# Fitting an antibody to a bacterial KTSC domain

How can a binder cover exposed hydrophobic side chains while accommodating the charges around them? This site on a bacterial KTSC domain-containing protein poses that problem: a helix displays Phe39, Ala42 and Val45, with Glu35, Glu38, Lys4 and Arg46 nearby.

Target: MRRKPVNSASVRSIGWQDGTLEVEFVSGDVYQYFEVSEFTYAALVRSDSIGRFINTRIKPHHDFKEV

Starting antibody Fv: VH: QVQLVQSGAEVKKPGSSVKVSCKASGGSIRIYSLSWVRQAPGQGLEWMGWIDIGIGETNYAQKFQGRVIITADESSNTAYMELNSLKSEDTAVYYCAKIRFGFDDDTDYVGVSGLDIWGQGTMVTVSS VL: DIVLTQTPLSLPVSLGDQASISCRSSQSLLDSNGYTLLHWYLQKPGQSPKLLIYKVSNRFSGVPDRFSGSGSGTDFTLKISRVEAEDLGVYFCSQSDDSFRFTFGAGTKLELK

The two are predicted to dock like this:
Amino acid sequence: MRRKPVNSASVRSIGWQDGTLEVEFVSGDVYQYFEVSEFTYAALVRSDSIGRFINTRIKPHHDFKEV
Amino acid sequence: QVQLVQSGAEVKKPGSSVKVSCKASGGSIRIYSLSWVRQAPGQGLEWMGWIDIGIGETNYAQKFQGRVIITADESSNTAYMELNSLKSEDTAVYYCAKIRFGFDDDTDYVGVSGLDIWGQGTMVTVSS
Amino acid sequence: DIVLTQTPLSLPVSLGDQASISCRSSQSLLDSNGYTLLHWYLQKPGQSPKLLIYKVSNRFSGVPDRFSGSGSGTDFTLKISRVEAEDLGVYFCSQSDDSFRFTFGAGTKLELK
């Protein structure tokens, strides 16, 4: 999946395709979060804190896997 | 590619309600925001409201506030628009359509960039 | 509320003509981020509207390059360089905002003379 770099203490890059949010953390770990709406991705991209948004709005509400 | 297929034409009496369905195929409705737009015979397009199914958020045009209810059923991959207290001026074709979120390149969100996928429309006729 | 005024309401043409359709907004559509969310749709007879142009001048996927959009602020134009039979129908301009609301112009019917 194509990802864009972001300015975050914990997240290196993010991408979205067909409801799958892919997140590369600064650790090098890559996670996919499923059934993320395009609305939610738009909100993530424009949020004040990418890392906080993922931790509070994505992780608790979406199934995921490490890739 | 997602496709939107709507329920069939309906004939209603004034004062009744109608519930139009919009079934998605080729993708989960949970990841989309859908808008409802109507068109009276020989007239232009009128926005009614929208829903994002994944977060459960809805918004209605002021003209329809209190009469329109937009919902979704994820198990059937179907969105619904219910219009209550029907009047003859509610005679129209009702469309569901997918909101297109615009991204400059693949990095910056630039705002809603139109309605890119439309259902075939549902004719609702309100007559006494 | 934003009002979009299209002119003309009816545009008779011959095949091969250039066509020009105007859309005027009651207020500037330039948003605080520098974007202008003005779009164009074509509704062919008996069909649903189809997205044609988004953000003033960007052709949607599959739209021929004979279609072009231009304008800024309050004044916008859709041009068709050489009208083909498949281009006949009603053209709507539309705007969207930060609350995902839409408004539409009344439409311009492109029809044969």

All complexes here are computer models, and every binding outcome is a prediction drawn from them. Numbering runs sequentially along each chain. Antibody residues are marked VH or VL, and unmarked residues are the target's. Each variant is built on and compared with the incumbent, the best design so far.

## Variant 1

VH Ile31 contacts Trp16, Asp18, Gly19 and Glu35 and shares a backbone hydrogen bond with Glu38. VH Ser33 grazes Phe39, and VH Asp106 pairs with Arg2. If only predicted gains are worth keeping, does mutating VH isoleucine 31 to leucine, serine 33 to phenylalanine and aspartate 106 to leucine qualify?

It doesn't; predicted binding goes down. VH Leu31 touches only Glu35 and Ser37, and VH Leu106 cannot form the salt bridge. VH Phe33 meets Phe39, but VH Trp50 and Asp52 lose it, perhaps crowded out. No single mutation can be blamed.

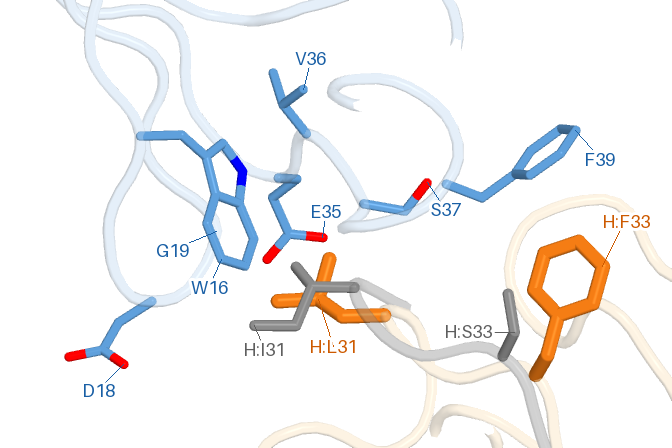
VH isoleucine 31 to leucine and serine 33 to phenylalanine, old side chains gray and new orange, with target residues including Trp16, Glu35 and Phe39 in blue. Only one of the repeated predictions is pictured each time, with dashes for its possible hydrogen bonds; the text goes by what most predictions agree on, which may be fewer bonds.

## Variant 2

VH Asp108, in CDR-H3, forms a salt bridge with Lys4. How would VH aspartate 108 to asparagine change engagement with the target?

It weakens predicted engagement. The amide still hydrogen-bonds to Lys4, but probably attracts it less than a carboxylate does.

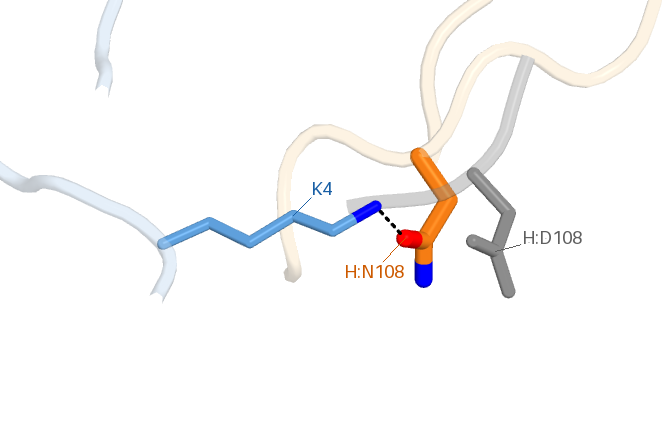
VH aspartate 108 to asparagine, with Lys4.

## Variant 3

VH Ser33 grazes Phe39, VH Ile55 in CDR-H2 rests on it, and VL Asp98 has no steady contact. Which way does affinity shift with VH serine 33 to threonine, VH isoleucine 55 to phenylalanine and VL aspartate 98 to glutamine?

Upward; affinity is predicted to rise, and all three carry forward. VH Phe55 spans Phe39, Thr40, Ala43, Phe53 and Arg57, VL Gln98 hydrogen-bonds to Arg46, and VH Thr33 still only brushes Phe39. The ring's wider coverage plausibly helps, though it is not tested alone.

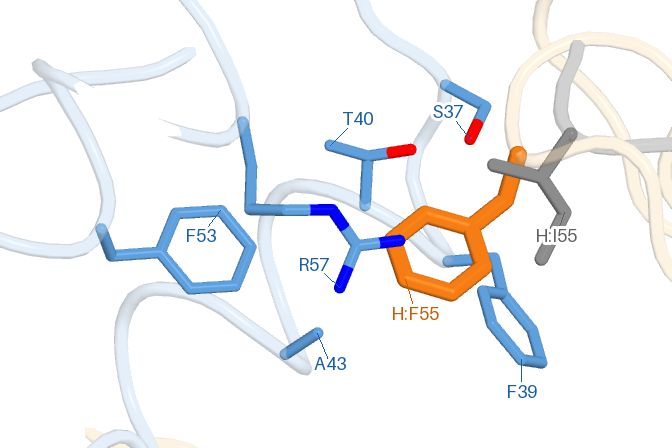
VH isoleucine 55 to phenylalanine, with Phe39, Thr40, Ala43, Phe53 and Arg57.

## Variant 4

VH Glu57 and VL Phe100 both lie against Phe39. Following VH glutamate 57 to lysine and VL phenylalanine 100 to tyrosine, how does the binder compare with the incumbent?

It is predicted to bind better, and both mutations stay. Each still touches Phe39, while VH Phe55 gains a backbone-mediated hydrogen bond with Arg57. Lysine may suit this partly acidic surface, but the contributions cannot be separated.

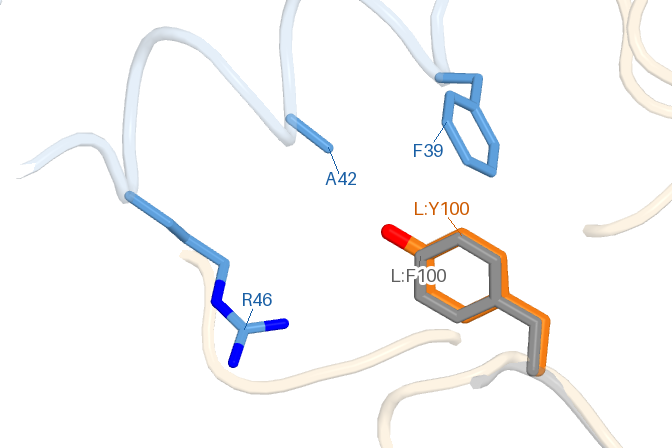
VL phenylalanine 100 to tyrosine, with Phe39, Ala42 and Arg46.

## Variant 5

VH Thr107 has a backbone-mediated hydrogen bond with Lys4, and VL Tyr100 covers Phe39. Does VH threonine 107 to lysine with VL tyrosine 100 to arginine earn a place?

It doesn't; modelled binding falls. VH Lys107 reaches Arg2, Lys4, Trp16 and Tyr41, and VL Arg100 keeps Phe39. Positive charge beside Arg2 and Lys4 may be costly, as may losing the aromatic ring.

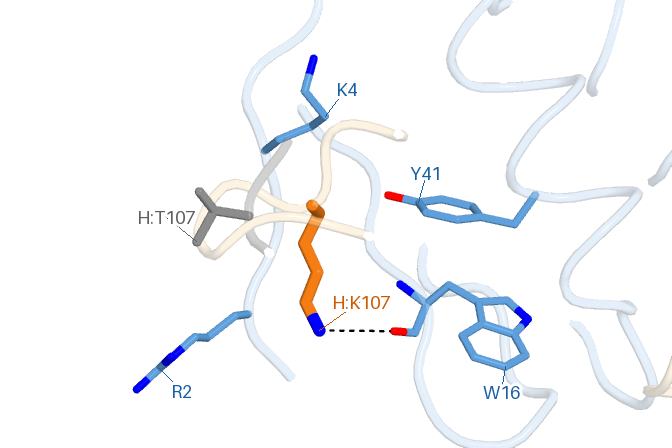
VH threonine 107 to lysine, with Arg2, Lys4, Trp16 and Tyr41, the old binder overlaid on the new pose.

## Variant 6

VL Asn33, in CDR-L1, makes no lasting target contact. What would VL asparagine 33 to tryptophan do to engagement?

Predicted engagement weakens. The indole finds no steady partner either. VH Tyr109 loses Ala42 and Arg46 while other CDR-H3 residues gain contacts, suggesting that the bulk disturbs that loop indirectly.

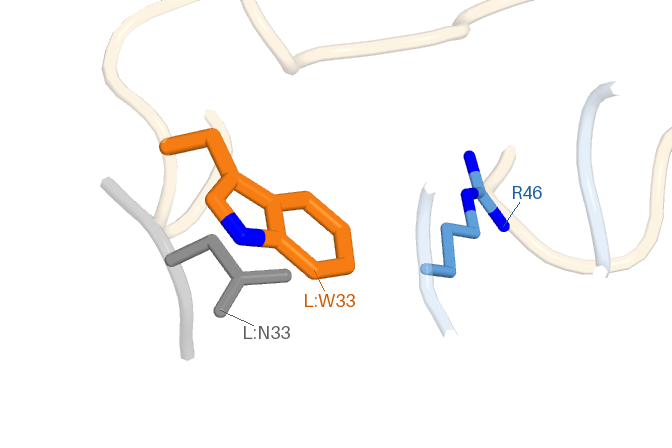
VL asparagine 33 to tryptophan, with Arg46.

## Variant 7

VH Gly54 skims Ser37 and Thr40, while VH Phe101 sits against Glu38, Phe39 and Ala42. In which direction do VH glycine 54 to proline and phenylalanine 101 to tyrosine move affinity?

Sharply downward in the prediction, and no reliable complex emerges. Proline could distort CDR-H2, or the added hydroxyl could fit poorly against the helix; either might suffice.

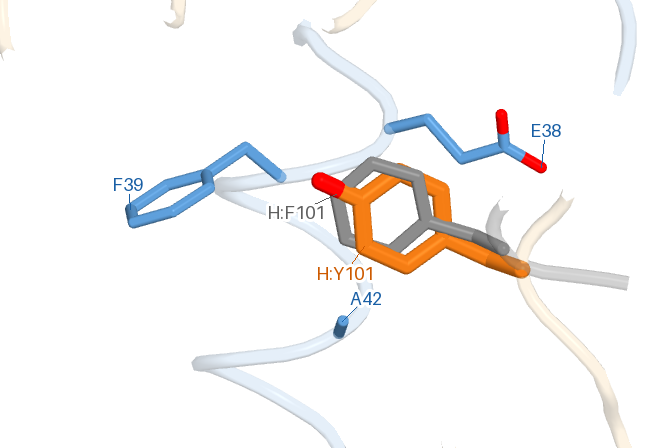
VH phenylalanine 101 to tyrosine, with Glu38, Phe39 and Ala42.

## Variant 8

VH Gly54 again starts close to Ser37 and Thr40. After VH glycine 54 to leucine alone, how does the binder compare?

It is predicted to bind far worse, with no dependable docking arrangement. Leucine and proline both add bulk and restrict the backbone, so this position probably needs glycine's small size or flexibility.

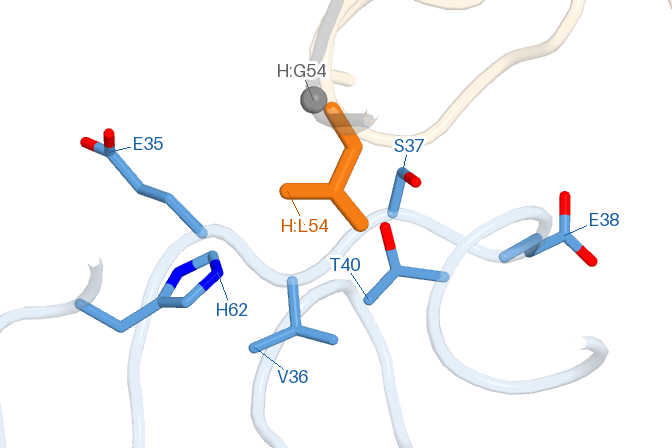
VH glycine 54 to leucine, overlaid on the incumbent's pose, with Ser37, Glu38 and Thr40.

## Variant 9

VH Trp50, in CDR-H2, presses against Phe39. Is VH tryptophan 50 to methionine worth keeping?

It isn't; computed binding declines. Methionine still reaches Phe39, but a flexible chain probably supports the ring less well than a broad, rigid indole.

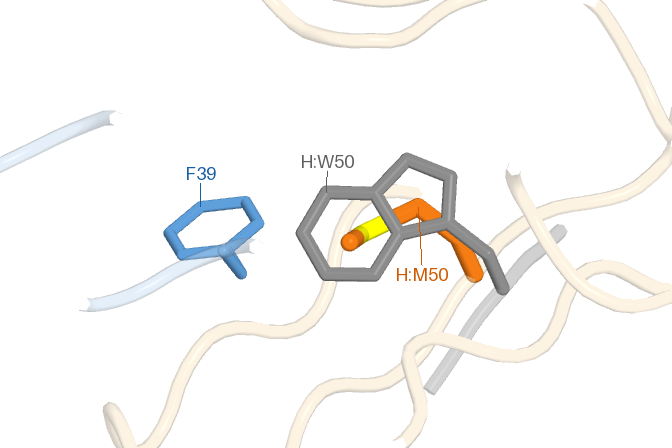
VH tryptophan 50 to methionine, with Phe39.

## Variant 10

VH Arg30 and Lys98 form salt bridges with Glu35 and Glu38 respectively, and VH Phe55 contacts Phe39, Thr40 and Arg57. How would VH arginine 30 to tyrosine, phenylalanine 55 to isoleucine and lysine 98 to asparagine alter engagement?

They greatly weaken predicted engagement, leaving the pose uncertain. Two charge partners and an aromatic ring disappear together, so the loss may be shared.

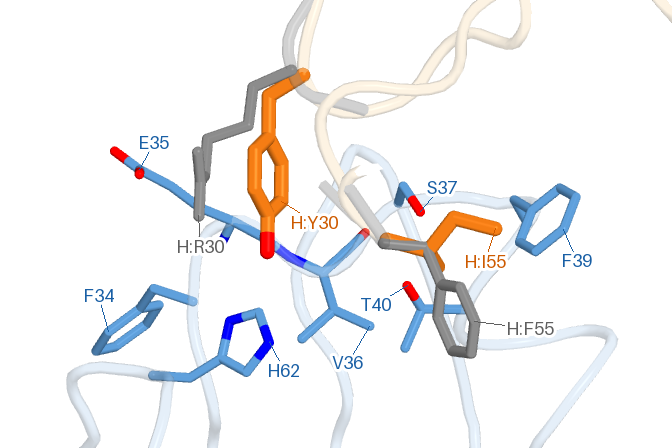
VH phenylalanine 55 to isoleucine and arginine 30 to tyrosine, overlaid on the incumbent's pose, with Glu35, Phe39 and Thr40.

## Variant 11

VH Ser113, late in CDR-H3, has no steady target contact. Which way does VH serine 113 to aspartate shift affinity?

Upward; predicted affinity rises, making this the incumbent. The aspartate has no steady contact either. Elsewhere, VH Phe103 gains Val45 and VH Asp104 gains a backbone-mediated hydrogen bond with Lys4. VH Arg30 trades its salt bridge for a bond to Glu35's backbone, and VH Lys98 releases Glu38. The mutation may work by reshaping the loop.

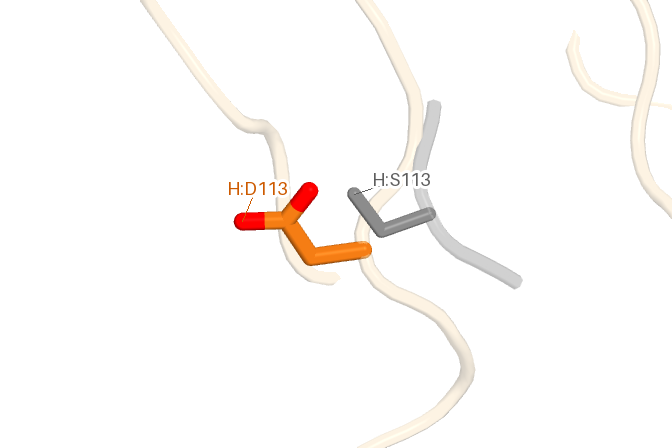
VH serine 113 to aspartate, with no target residue near enough to draw.

## Variant 12

VL Leu37 has no lasting target contact, and VL Gln98 now only brushes Arg46. Following VL leucine 37 to aspartate and glutamine 98 to glutamate, how does the binder compare?

It is predicted to bind comparably, so the incumbent stays. VL Asp37 finds no partner and VL Glu98 merely grazes Arg46, which may explain why the added charges achieve little.

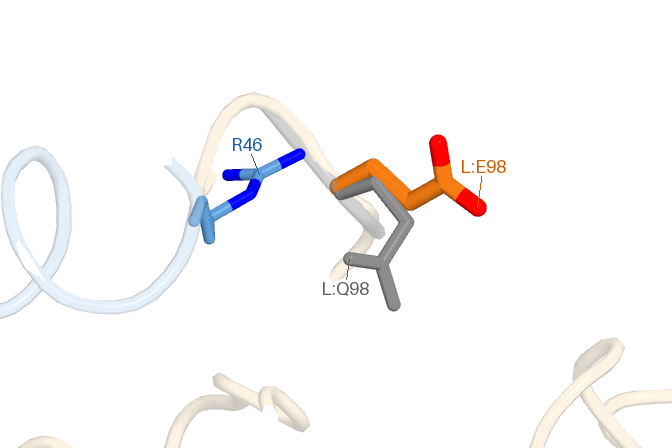
VL glutamine 98 to glutamate, with Arg46.

## Variant 13

VH Asp108 now lies against Val45, while VL Gln98 skims Arg46. Does VH aspartate 108 to asparagine with VL glutamine 98 to glutamate qualify as a gain?

It doesn't; predicted binding is about flat. VH Asn108 keeps Val45, and VL Glu98 makes a backbone-mediated hydrogen bond with Arg46. Unlike in variant 2, there is no Lys4 salt bridge to lose, so the charge may matter less, though the two mutations could also offset each other.

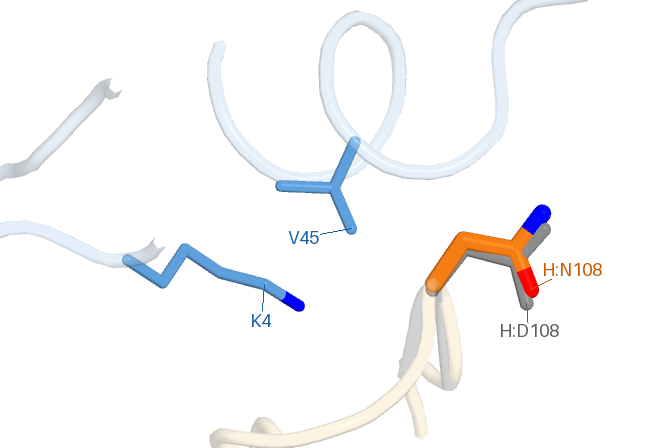
VH aspartate 108 to asparagine, with Lys4 and Val45.

## Variant 14

VH Thr33 grazes Phe39, and VH Asp108 rests on Val45. How would VH threonine 33 to isoleucine and aspartate 108 to glycine affect engagement?

Modelled engagement weakens greatly. VH Ile33 meets Phe39, but VH Phe55 loses Ala43 and Phe53. VH Gly108 scarcely reaches Val45, and VH Asp104 loses its bond to Lys4. Crowding near Phe39 and a looser CDR-H3 are both plausible causes.

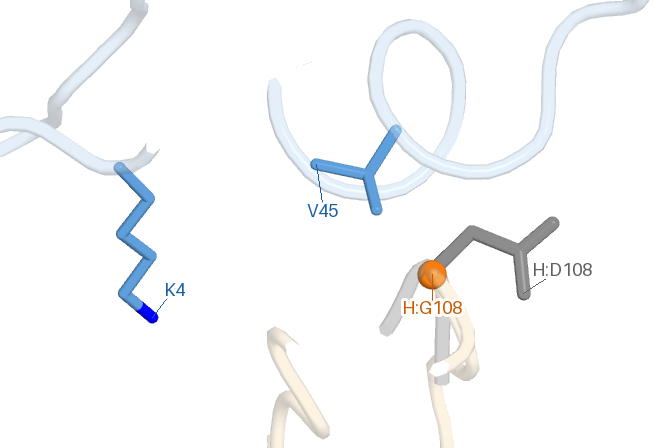
VH aspartate 108 to glycine, with Lys4 and Val45.

## Variant 15

VH Asp108 touches Val45, VL Asp31 has no steady contact, and VL Gln98 brushes Arg46. Where does affinity go with VH aspartate 108 to asparagine, VL aspartate 31 to asparagine and VL glutamine 98 to glutamate?

Downward; affinity is expected to drop. VL Glu98 gains a salt bridge with Arg46, but VH Asn108 only skims Val45. The sole difference from variant 13 is VL Asn31, which implicates it. It has no steady target contact, so the mechanism is unclear.

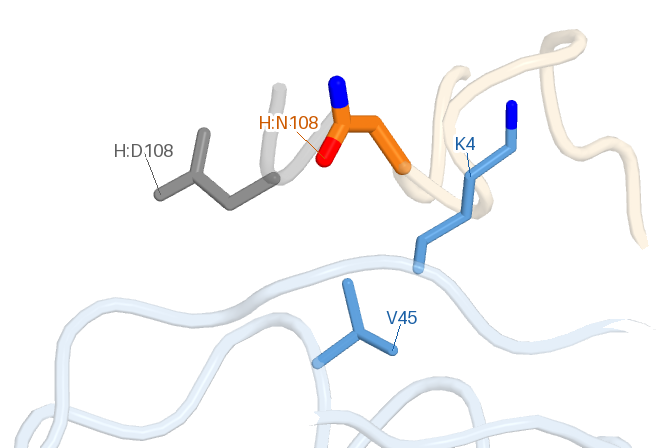
VH aspartate 108 to asparagine, with Lys4 and Val45.

## Variant 16

VH Arg30 lies against Glu35 and hydrogen-bonds to its backbone, while VL Tyr100 covers Phe39. After VH arginine 30 to leucine and VL tyrosine 100 to tryptophan, how does the binder compare?

It is predicted to bind far worse. VH Leu30 touches Glu35 without the hydrogen bond. VL Trp100 reaches Phe39 and Arg46, while VH Phe103 loses Glu38 and Val45. The missing polar partner, the larger ring or both may be responsible.

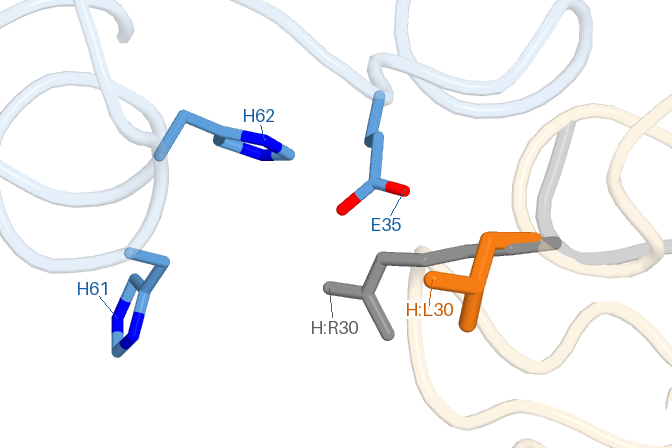
VH arginine 30 to leucine, with Glu35, His61 and His62.

## What this target wants

Variant 11 is the best design, with far better predicted binding than the start and a confidently modelled interface. It carries VH Thr33, Phe55, Lys57 and Asp113, plus VL Gln98 and Tyr100.

Final Fv: VH: QVQLVQSGAEVKKPGSSVKVSCKASGGSIRIYTLSWVRQAPGQGLEWMGWIDIGFGKTNYAQKFQGRVIITADESSNTAYMELNSLKSEDTAVYYCAKIRFGFDDDTDYVGVDGLDIWGQGTMVTVSS VL: DIVLTQTPLSLPVSLGDQASISCRSSQSLLDSNGYTLLHWYLQKPGQSPKLLIYKVSNRFSGVPDRFSGSGSGTDFTLKISRVEAEDLGVYFCSQSDQSYRFTFGAGTKLELK

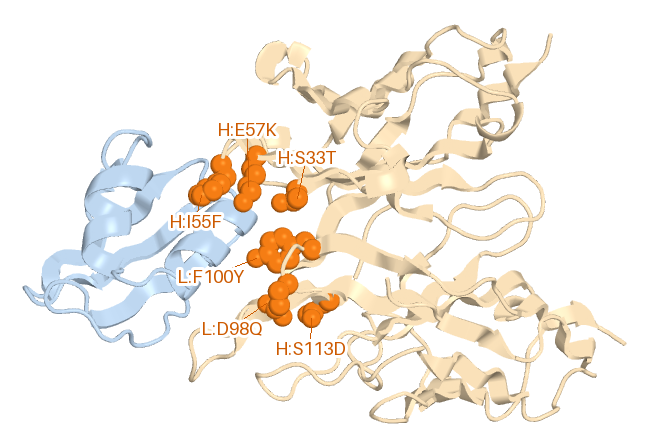
The final complex, target pale blue and binder pale orange, with side chains that differ from the start as orange spheres.

The predictions favor an aromatic enclosure for Phe39, built from VH Trp50, Phe55 and Phe101 and VL Tyr100, with VH Phe103 and Val110 covering Ala42 and Val45. Around it they favor polar partners: VH Ser28 and Arg30 for Glu35, VH Asp52 for Ser37, and VH Asp104 and Thr107 for Lys4. VH Ile31 adds packing and a backbone bond to Glu38. Aspartates at VH 113 and VL 31 appear to help indirectly.

The models argue against replacing VH Gly54, exchanging VH Trp50 for a flexible chain, or putting a large ring at VL 33. More tentatively, since these mutations came with others, they favor keeping VH 33 small, retaining a side chain at VH 108, and avoiding positive charge beside Arg2 and Lys4.